The target was a phage protein with this sequence: MSYDLEILAKIESGDYICIAEPRYSSPTYNLGKMFRVAMDWDFDQGTIYNVADIFENIKRGITELERQPEKYVQYEPANKWGTINDALYVLRSLRDCILEQDIDTKYLYMRW

The starting binder was a nanobody of 123 residues, numbered here sequentially along the chain: QVQLQESGGGLVQAGGSLRLSCAASGQIDNIPGMGWFRQAPGKEREFVALINRFSGSTYYADSVQGRFTISRDNAETTVYLQMNSLKPEDTAVYYCAAARRDPGPGPEDFDYWGQGTQVTVSS

The two are predicted to dock like this:
């Protein structure tokens, strides 16, 4: 089982449409705890979030995994399928995808 | 669609080495996992090795850890399996596999498969 990261825009009807996917958009659920702790964000799968509200959390996750990887070894799955480096590349890909839209983050949405 | 083409199989004496290659083509830009499975006669297909194409992370079955090395080329379109210290128990058809999503070790997580290449290790 894996996530499906999407960057969304809200249309006039109030519906959301997918406008982009990060290059690394389908990380294993095995990394879920690592993501939440590194980002200090207890996201719910499928919930739509305004990027302006959580972009700092994404950046925090990147900084944590880059600067203190040893802290997150305990969150690697027991079966070893999902690594700190995998998680780091997911968050970098997500950040890059958001920035590539060149749109104020208050108009961008995403879900896990 | 993704196409996978294996090469490099053959007959080798115990203790010897072989290098398998898997060339990927098609819509591979968002494929995180590529790896190898093997199947001996009368047995189920078993996981051998995986490389994450984005992070470079590798994972190996316990039975091959330390003897086999998975790697990728600079363009990330070809994956290699270097098999050293081969044993008769390594005799099998080796299959390249790719997953559209981060896989586990089960073959059910892999969406694309090569045709297989025979490796035979004689004693």
């Amino acid at each position: 089982m894996s996530y499906d990261l999407e960057i969304l825009a809200k249309i006039e009807s109030g519906d959301y449409i997918c406008i982009a996917e990060p290059r690394y958009s389908s990380p294993t659920y095995n990394l879920g705890k690592m993501f939440r702790v590194a980002m200090d964000w207890d996201f719910d799968q499928g919930t739509i979030y305004n990027v302006a509200d959580i972009f700092e959390n994404i950046k925090r996750g990147i900084t944590e995994l880059e600067r203190q990887p040893e802290k997150y070894v305990q969150y690697e799955p027991a079966n070893k399928w999902g690594t700190i480096n995998d998680a780091l590349y997911v968050l970098r890909s997500l950040r890059d995808c958001i920035l590539e839209q060149d749109i104020d983050t208050k108009y961008l949405y995403m879900r896990w | 669609q993704v196409q996978l083409q294996e090469s490099g199989g053959g007959l080798v004496q115990a203790g010897g080495s072989l290098r398998l290659s898997c060339a990927a083509s098609g819509q591979i830009d968002n494929i995180p996992g590529m790896g190898w499975f093997r199947q001996a006669p009368g047995k189920e297909r078993e996981f051998v090795a995986l490389i994450n194409r984005f992070s470079g992370s590798t994972y190996y079955a316990d039975s091959v850890q330390g003897r086999f090395t998975i790697s990728r080329d600079n363009a990330e379109t070809t994956v290699y399996l270097q098999m050293n210290s081969l044993k008769p128990e390594d005799t099998a058809v080796y299959y390249c596999a790719a997953a559209r999503r981060d896989p586990g070790p089960g073959p059910e997580d892999f969406d694309y498969w090569g045709q297989g290449t025979q490796v035979t290790v004689s004693s």

The site consisted mostly of loops, with a short stretch of helix. The nanobody's CDR1 reached target R23, while CDR2 lay against R23 and Y24, the loop around W81, and helical residues N85, D86 and Y89. CDR3 met the target's N-terminal residues, the stretch from Y24 to T28, and W81. All structures and outcomes described here were computed, and none was measured. Each design was made from the best one so far, called the baseline, and compared with it.

The first edit was F54Y, in CDR2, where the phenylalanine rested against target R23 and Y24. Computed binding fell sharply. Tyrosine kept that packing and added a hydrogen bond to the R23 backbone, but binder D29 lost its own bond to R23. The hydroxyl may have disturbed an already well-fitted arrangement.

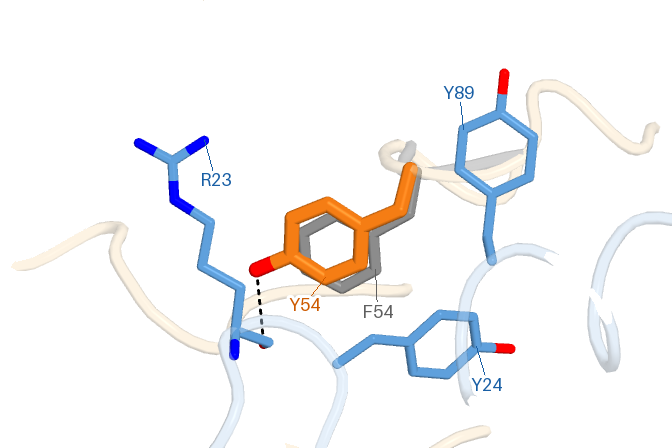
F54Y beside target R23, Y24 and Y89, with the old side chain gray, the new one orange and target residues blue. These views use one predicted model apiece and draw its polar contacts as dashes; the description keeps to bonds found in a majority of the models.

P107A changed a CDR3 proline that had no steady contact with the target. The design came out ahead in the prediction and became the baseline. Alanine made no steady contact either, so any benefit was presumably indirect, perhaps from freeing the loop's backbone.

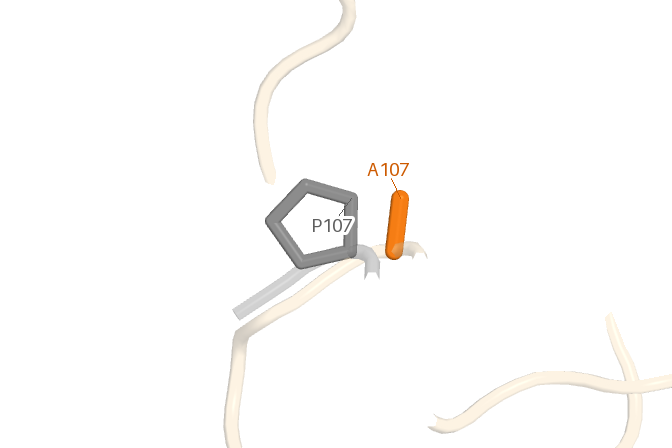
P107A, with no target residue near enough to be drawn.

F54M replaced the ring lying on target R23 and Y24 with a flexible chain. This was predicted to destabilize the complex greatly. Methionine touched both residues, but binder N30 lost a hydrogen bond to the R23 backbone. A flat ring probably fitted this surface better.

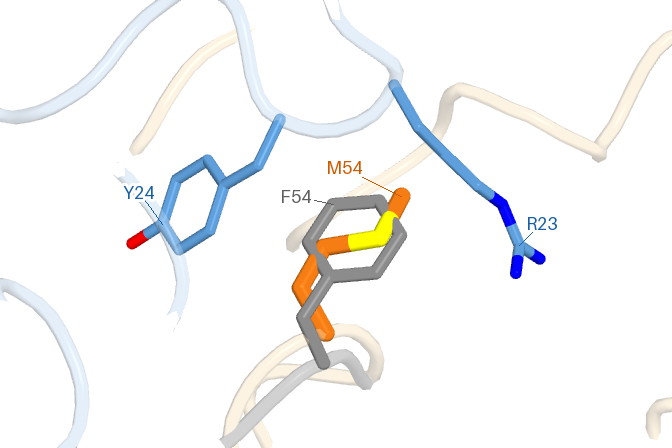
F54M beside target R23 and Y24.

In CDR3, P105F enlarged a residue that sat against target W81. Computed binding went down. Phenylalanine still met W81, while binder F47 lost contact with it and N30 lost its bond to R23. Proline's compact shape or rigidity may have mattered more than added surface.

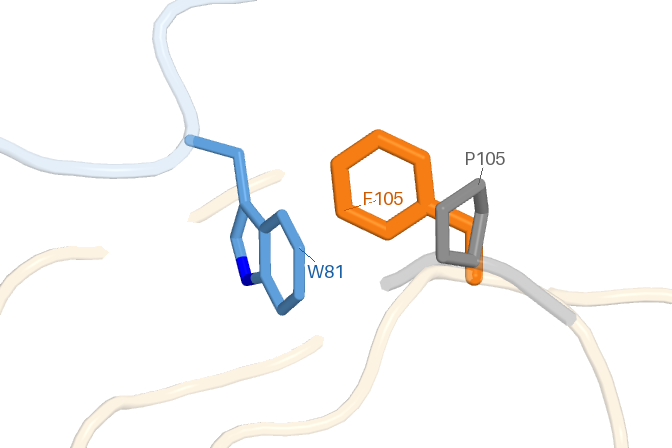
P105F beside target W81.

N30E put an acid in CDR1, where asparagine had hydrogen-bonded to the target's R23 backbone. The design came out behind in the prediction. The bond disappeared and the glutamate lay near target E21, suggesting repulsion between like charges.

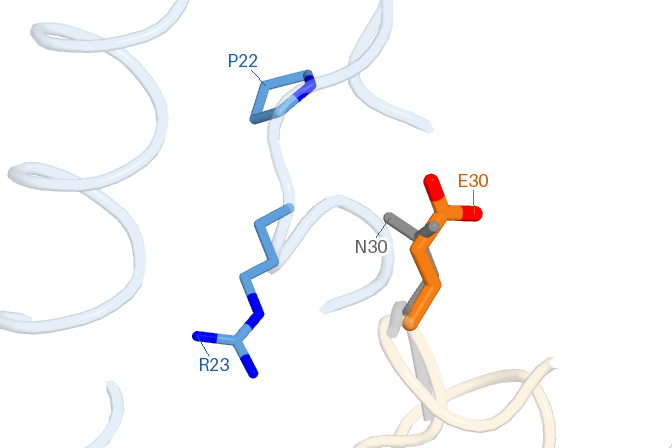
N30E beside target P22 and R23.

S55R altered a CDR2 serine that nestled against target N85, D86 and Y89 and hydrogen-bonded to the first two. Computed binding dropped steeply, and the nanobody could no longer be placed reliably. Although arginine might have paired with D86, it was probably too large for the space.

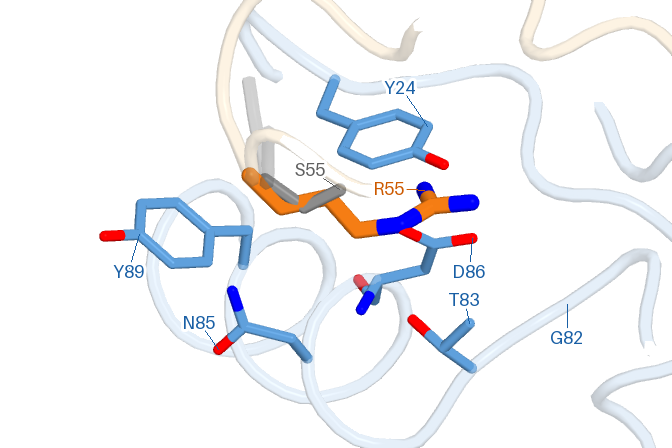
S55R, laid onto the earlier design's pose, among target residues including N85, D86 and Y89.

The next design combined P32L, at a CDR1 proline touching target Y24, with G104K, at a CDR3 glycine that only grazed W81. It came out far behind in the prediction, with no dependable binding mode. Proline and glycine both shape loops, so either replacement could have been responsible.

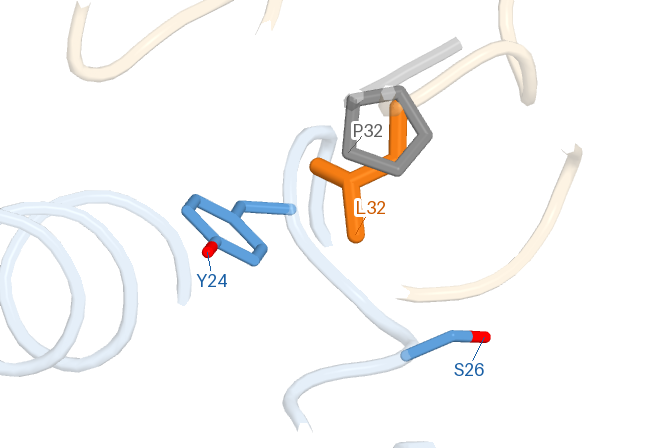
P32L beside target Y24 and S26.

N30R and R53L were made together. N30 had bonded to the target's R23 backbone, and R53 in CDR2 had held a positive charge close to R23. The pair was predicted to stabilize the complex, and both edits entered the baseline. R30 lay against R23 and hydrogen-bonded to the backbone of E21 and P22, while L53 made no steady contact. The new bonds, relief of repulsion, or both could explain the gain.

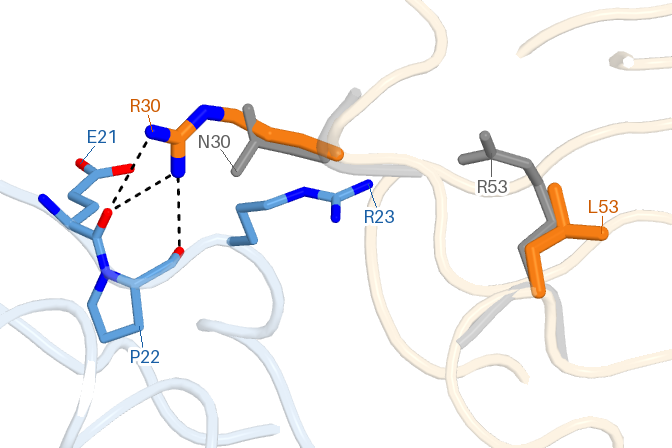
N30R and R53L near target E21, P22 and R23.

D102E lengthened a CDR3 aspartate that touched target Y24, P27 and T28 and hydrogen-bonded to Y24 and the backbone of S26 and T28. Computed binding went down by a wide margin. Glutamate kept the bonds to Y24 and T28, but lost the P27 contact and the backbone pairing with S26, and lay near the acidic D86. One extra methylene apparently pushed the loop out of position.

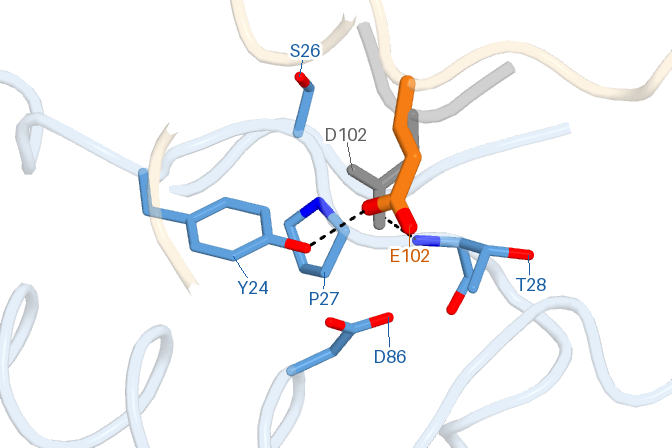
D102E among target Y24, S26, P27, T28 and D86.

S55N was paired with R101K. S55 had fitted against the target helix, while R101 in CDR3 had hydrogen-bonded to S2 and Y3, touched S26 and formed a salt bridge with D4. The prediction put this design far behind. Lysine kept the salt bridge but none of those hydrogen bonds. Asparagine lost the backbone bond to N85, and binder S57 let go of T83 and D86. Two polar networks had thinned at once, leaving each edit's share unclear.

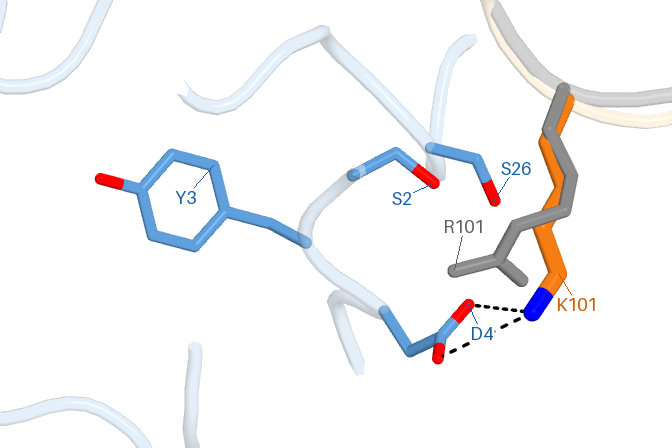
R101K beside target S2, Y3, D4 and S26.

R30S shortened the arginine bonded to target E21 and P22, and D102L put a hydrophobic residue in place of the aspartate bonded to Y24, S26 and T28. Together they were predicted to destabilize the complex severely, and no reliable pose emerged. Leucine's side chain cannot hydrogen-bond and serine has little reach, so both may have contributed.

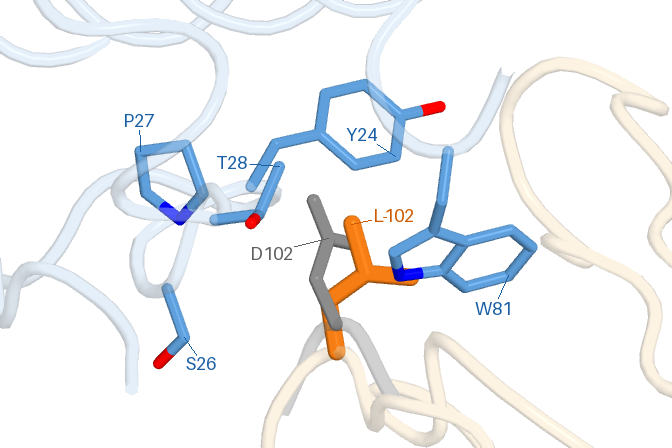
D102L near target Y24, S26, P27, T28 and W81.

P103W and P105W replaced two CDR3 prolines, the first brushing target W81 and the second resting on it. Computed binding fell a long way. W103 reached M1 and S2, and W105 stayed on W81, but binder R101 lost its bond to the S2 backbone and D102 its packing on Y24. Two bulky rings may have displaced their neighbors.

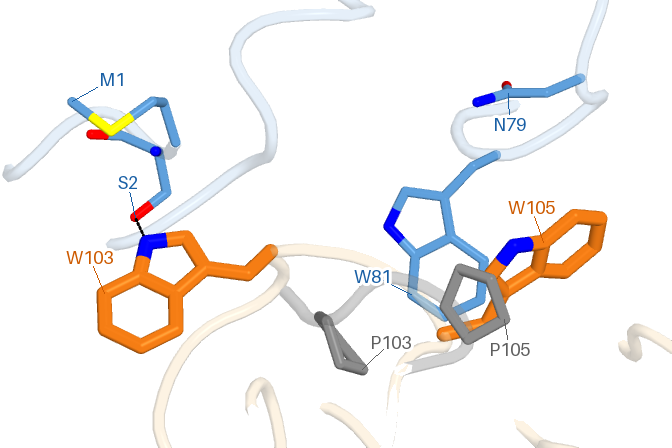
P103W and P105W near target M1, S2, N79 and W81.

Next came D29Y, at a CDR1 residue whose backbone bonded to target R23, together with P105H, at the proline on W81. The design came out behind in the prediction. Tyrosine added packing on R23 and histidine still touched W81, while binder R30 lost its bond to P22. The cost could not be assigned to either edit, though it agreed with the earlier results at position 105.

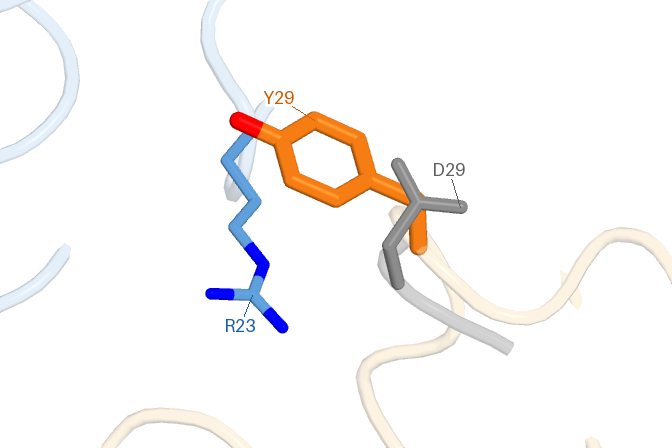
D29Y beside target R23.

P103D changed only the proline that brushed target W81. Computed binding went up, and this design became the baseline. D103 lay against M1, paired backbone to backbone with it, and hydrogen-bonded to both the side chain and backbone of S2. Binder D102 gained a bond to W81 and lost one to T28, and F47 left W81. Aspartate offers a carboxylate and a backbone NH, both absent from proline, which plausibly suited the target's polar N-terminus.

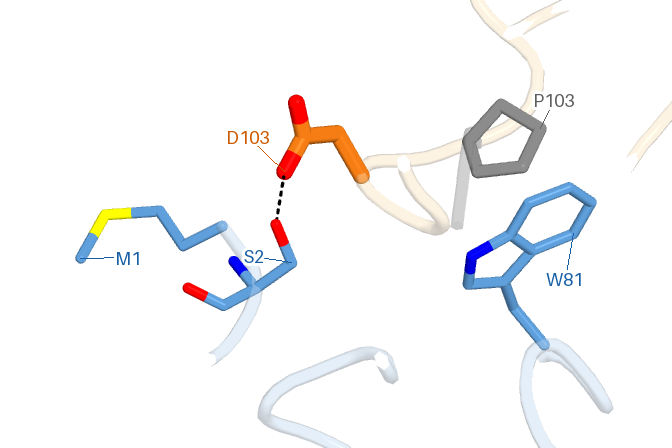
P103D beside target M1, S2 and W81.

F54W enlarged the ring against target R23 and Y24. This was predicted to destabilize the complex. Tryptophan kept both contacts, but the distant backbone bond between binder D103 and target M1 was lost. The local contacts did not explain the decline, although all three replacements pointed to a close fit for phenylalanine.

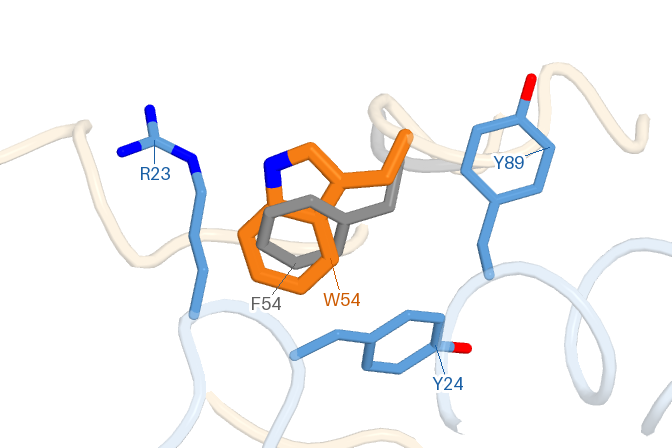
F54W beside target R23, Y24 and Y89.

R101Y replaced the arginine that now hydrogen-bonded to target S2, Y3 and S26 and paired with D4. Computed binding declined. Tyrosine retained only the packing on S26, and a new backbone bond from binder R100 to S26 apparently did not compensate. The position seemed to need both positive charge and several hydrogen-bond donors.

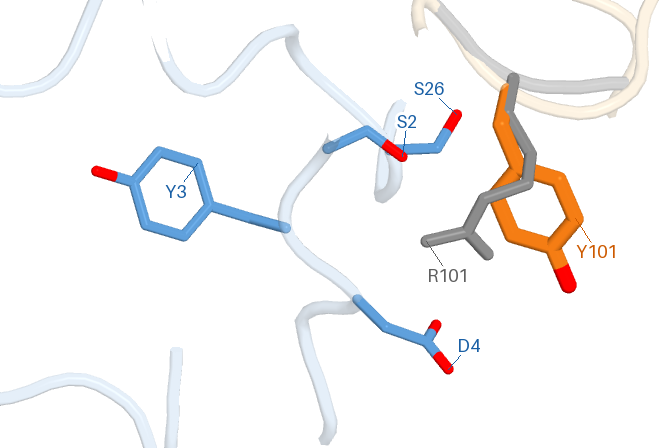
R101Y beside target S2, Y3, D4 and S26.

D103F exchanged the aspartate bonded to target M1 and S2 for an aromatic residue. The design finished far behind in the prediction. Phenylalanine lay against W81 and made a backbone bond to it, but the links to M1 and S2 vanished, as did binder R101's bonds to S2. Packing on W81 seemed a poor substitute for that polar network.

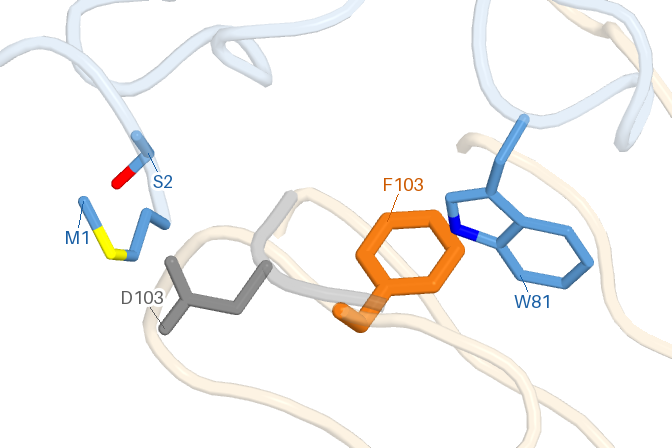
D103F near target M1, S2 and W81.

The best design overall carried N30R, R53L, P103D and P107A. It came out far ahead of the starting nanobody in the prediction, with a confidently modelled interface.

Its sequence was: QVQLQESGGGLVQAGGSLRLSCAASGQIDRIPGMGWFRQAPGKEREFVALINLFSGSTYYADSVQGRFTISRDNAETTVYLQMNSLKPEDTAVYYCAAARRDDGPGAEDFDYWGQGTQVTVSS

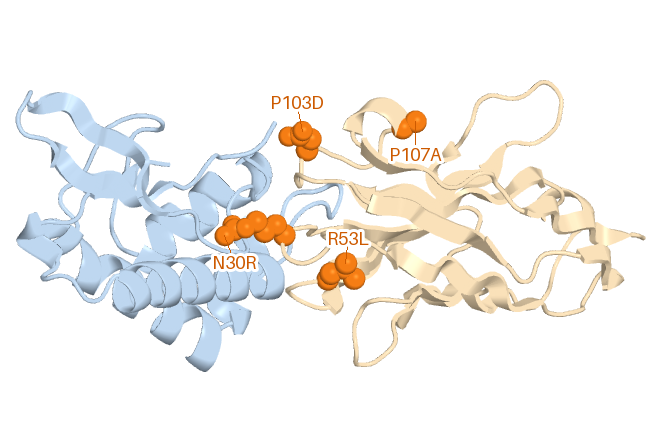
The final complex, with the target pale blue, the binder pale orange and the side chains that differ from the start as orange spheres.

For this target, the predictions favored a precisely spaced polar segment in CDR3. Binder R101 supplied charge for target D4 and hydrogen bonds for S2, Y3 and S26, the short D102 fitted among Y24 to T28, and D103 held M1 and S2. In CDR2, they favored phenylalanine at 54 against R23 and Y24, and a small serine at 55 against the helix. N52, S57 and Y59 supplied further hydrogen bonds but were never varied. Proline remained the preferred residue at 105, on W81, whereas alanine was preferred at 107, away from the target. Arginine at 30 and a neutral residue at 53 were favored as a pair.

The predictions argued against an acid at 30 near target E21, a longer side chain at 102, and bulky residues at 55, 103 or 105. Even conservative replacements were costly at 54 and 102, and new contacts often failed to make up for disturbing the hydrogen bonds around them.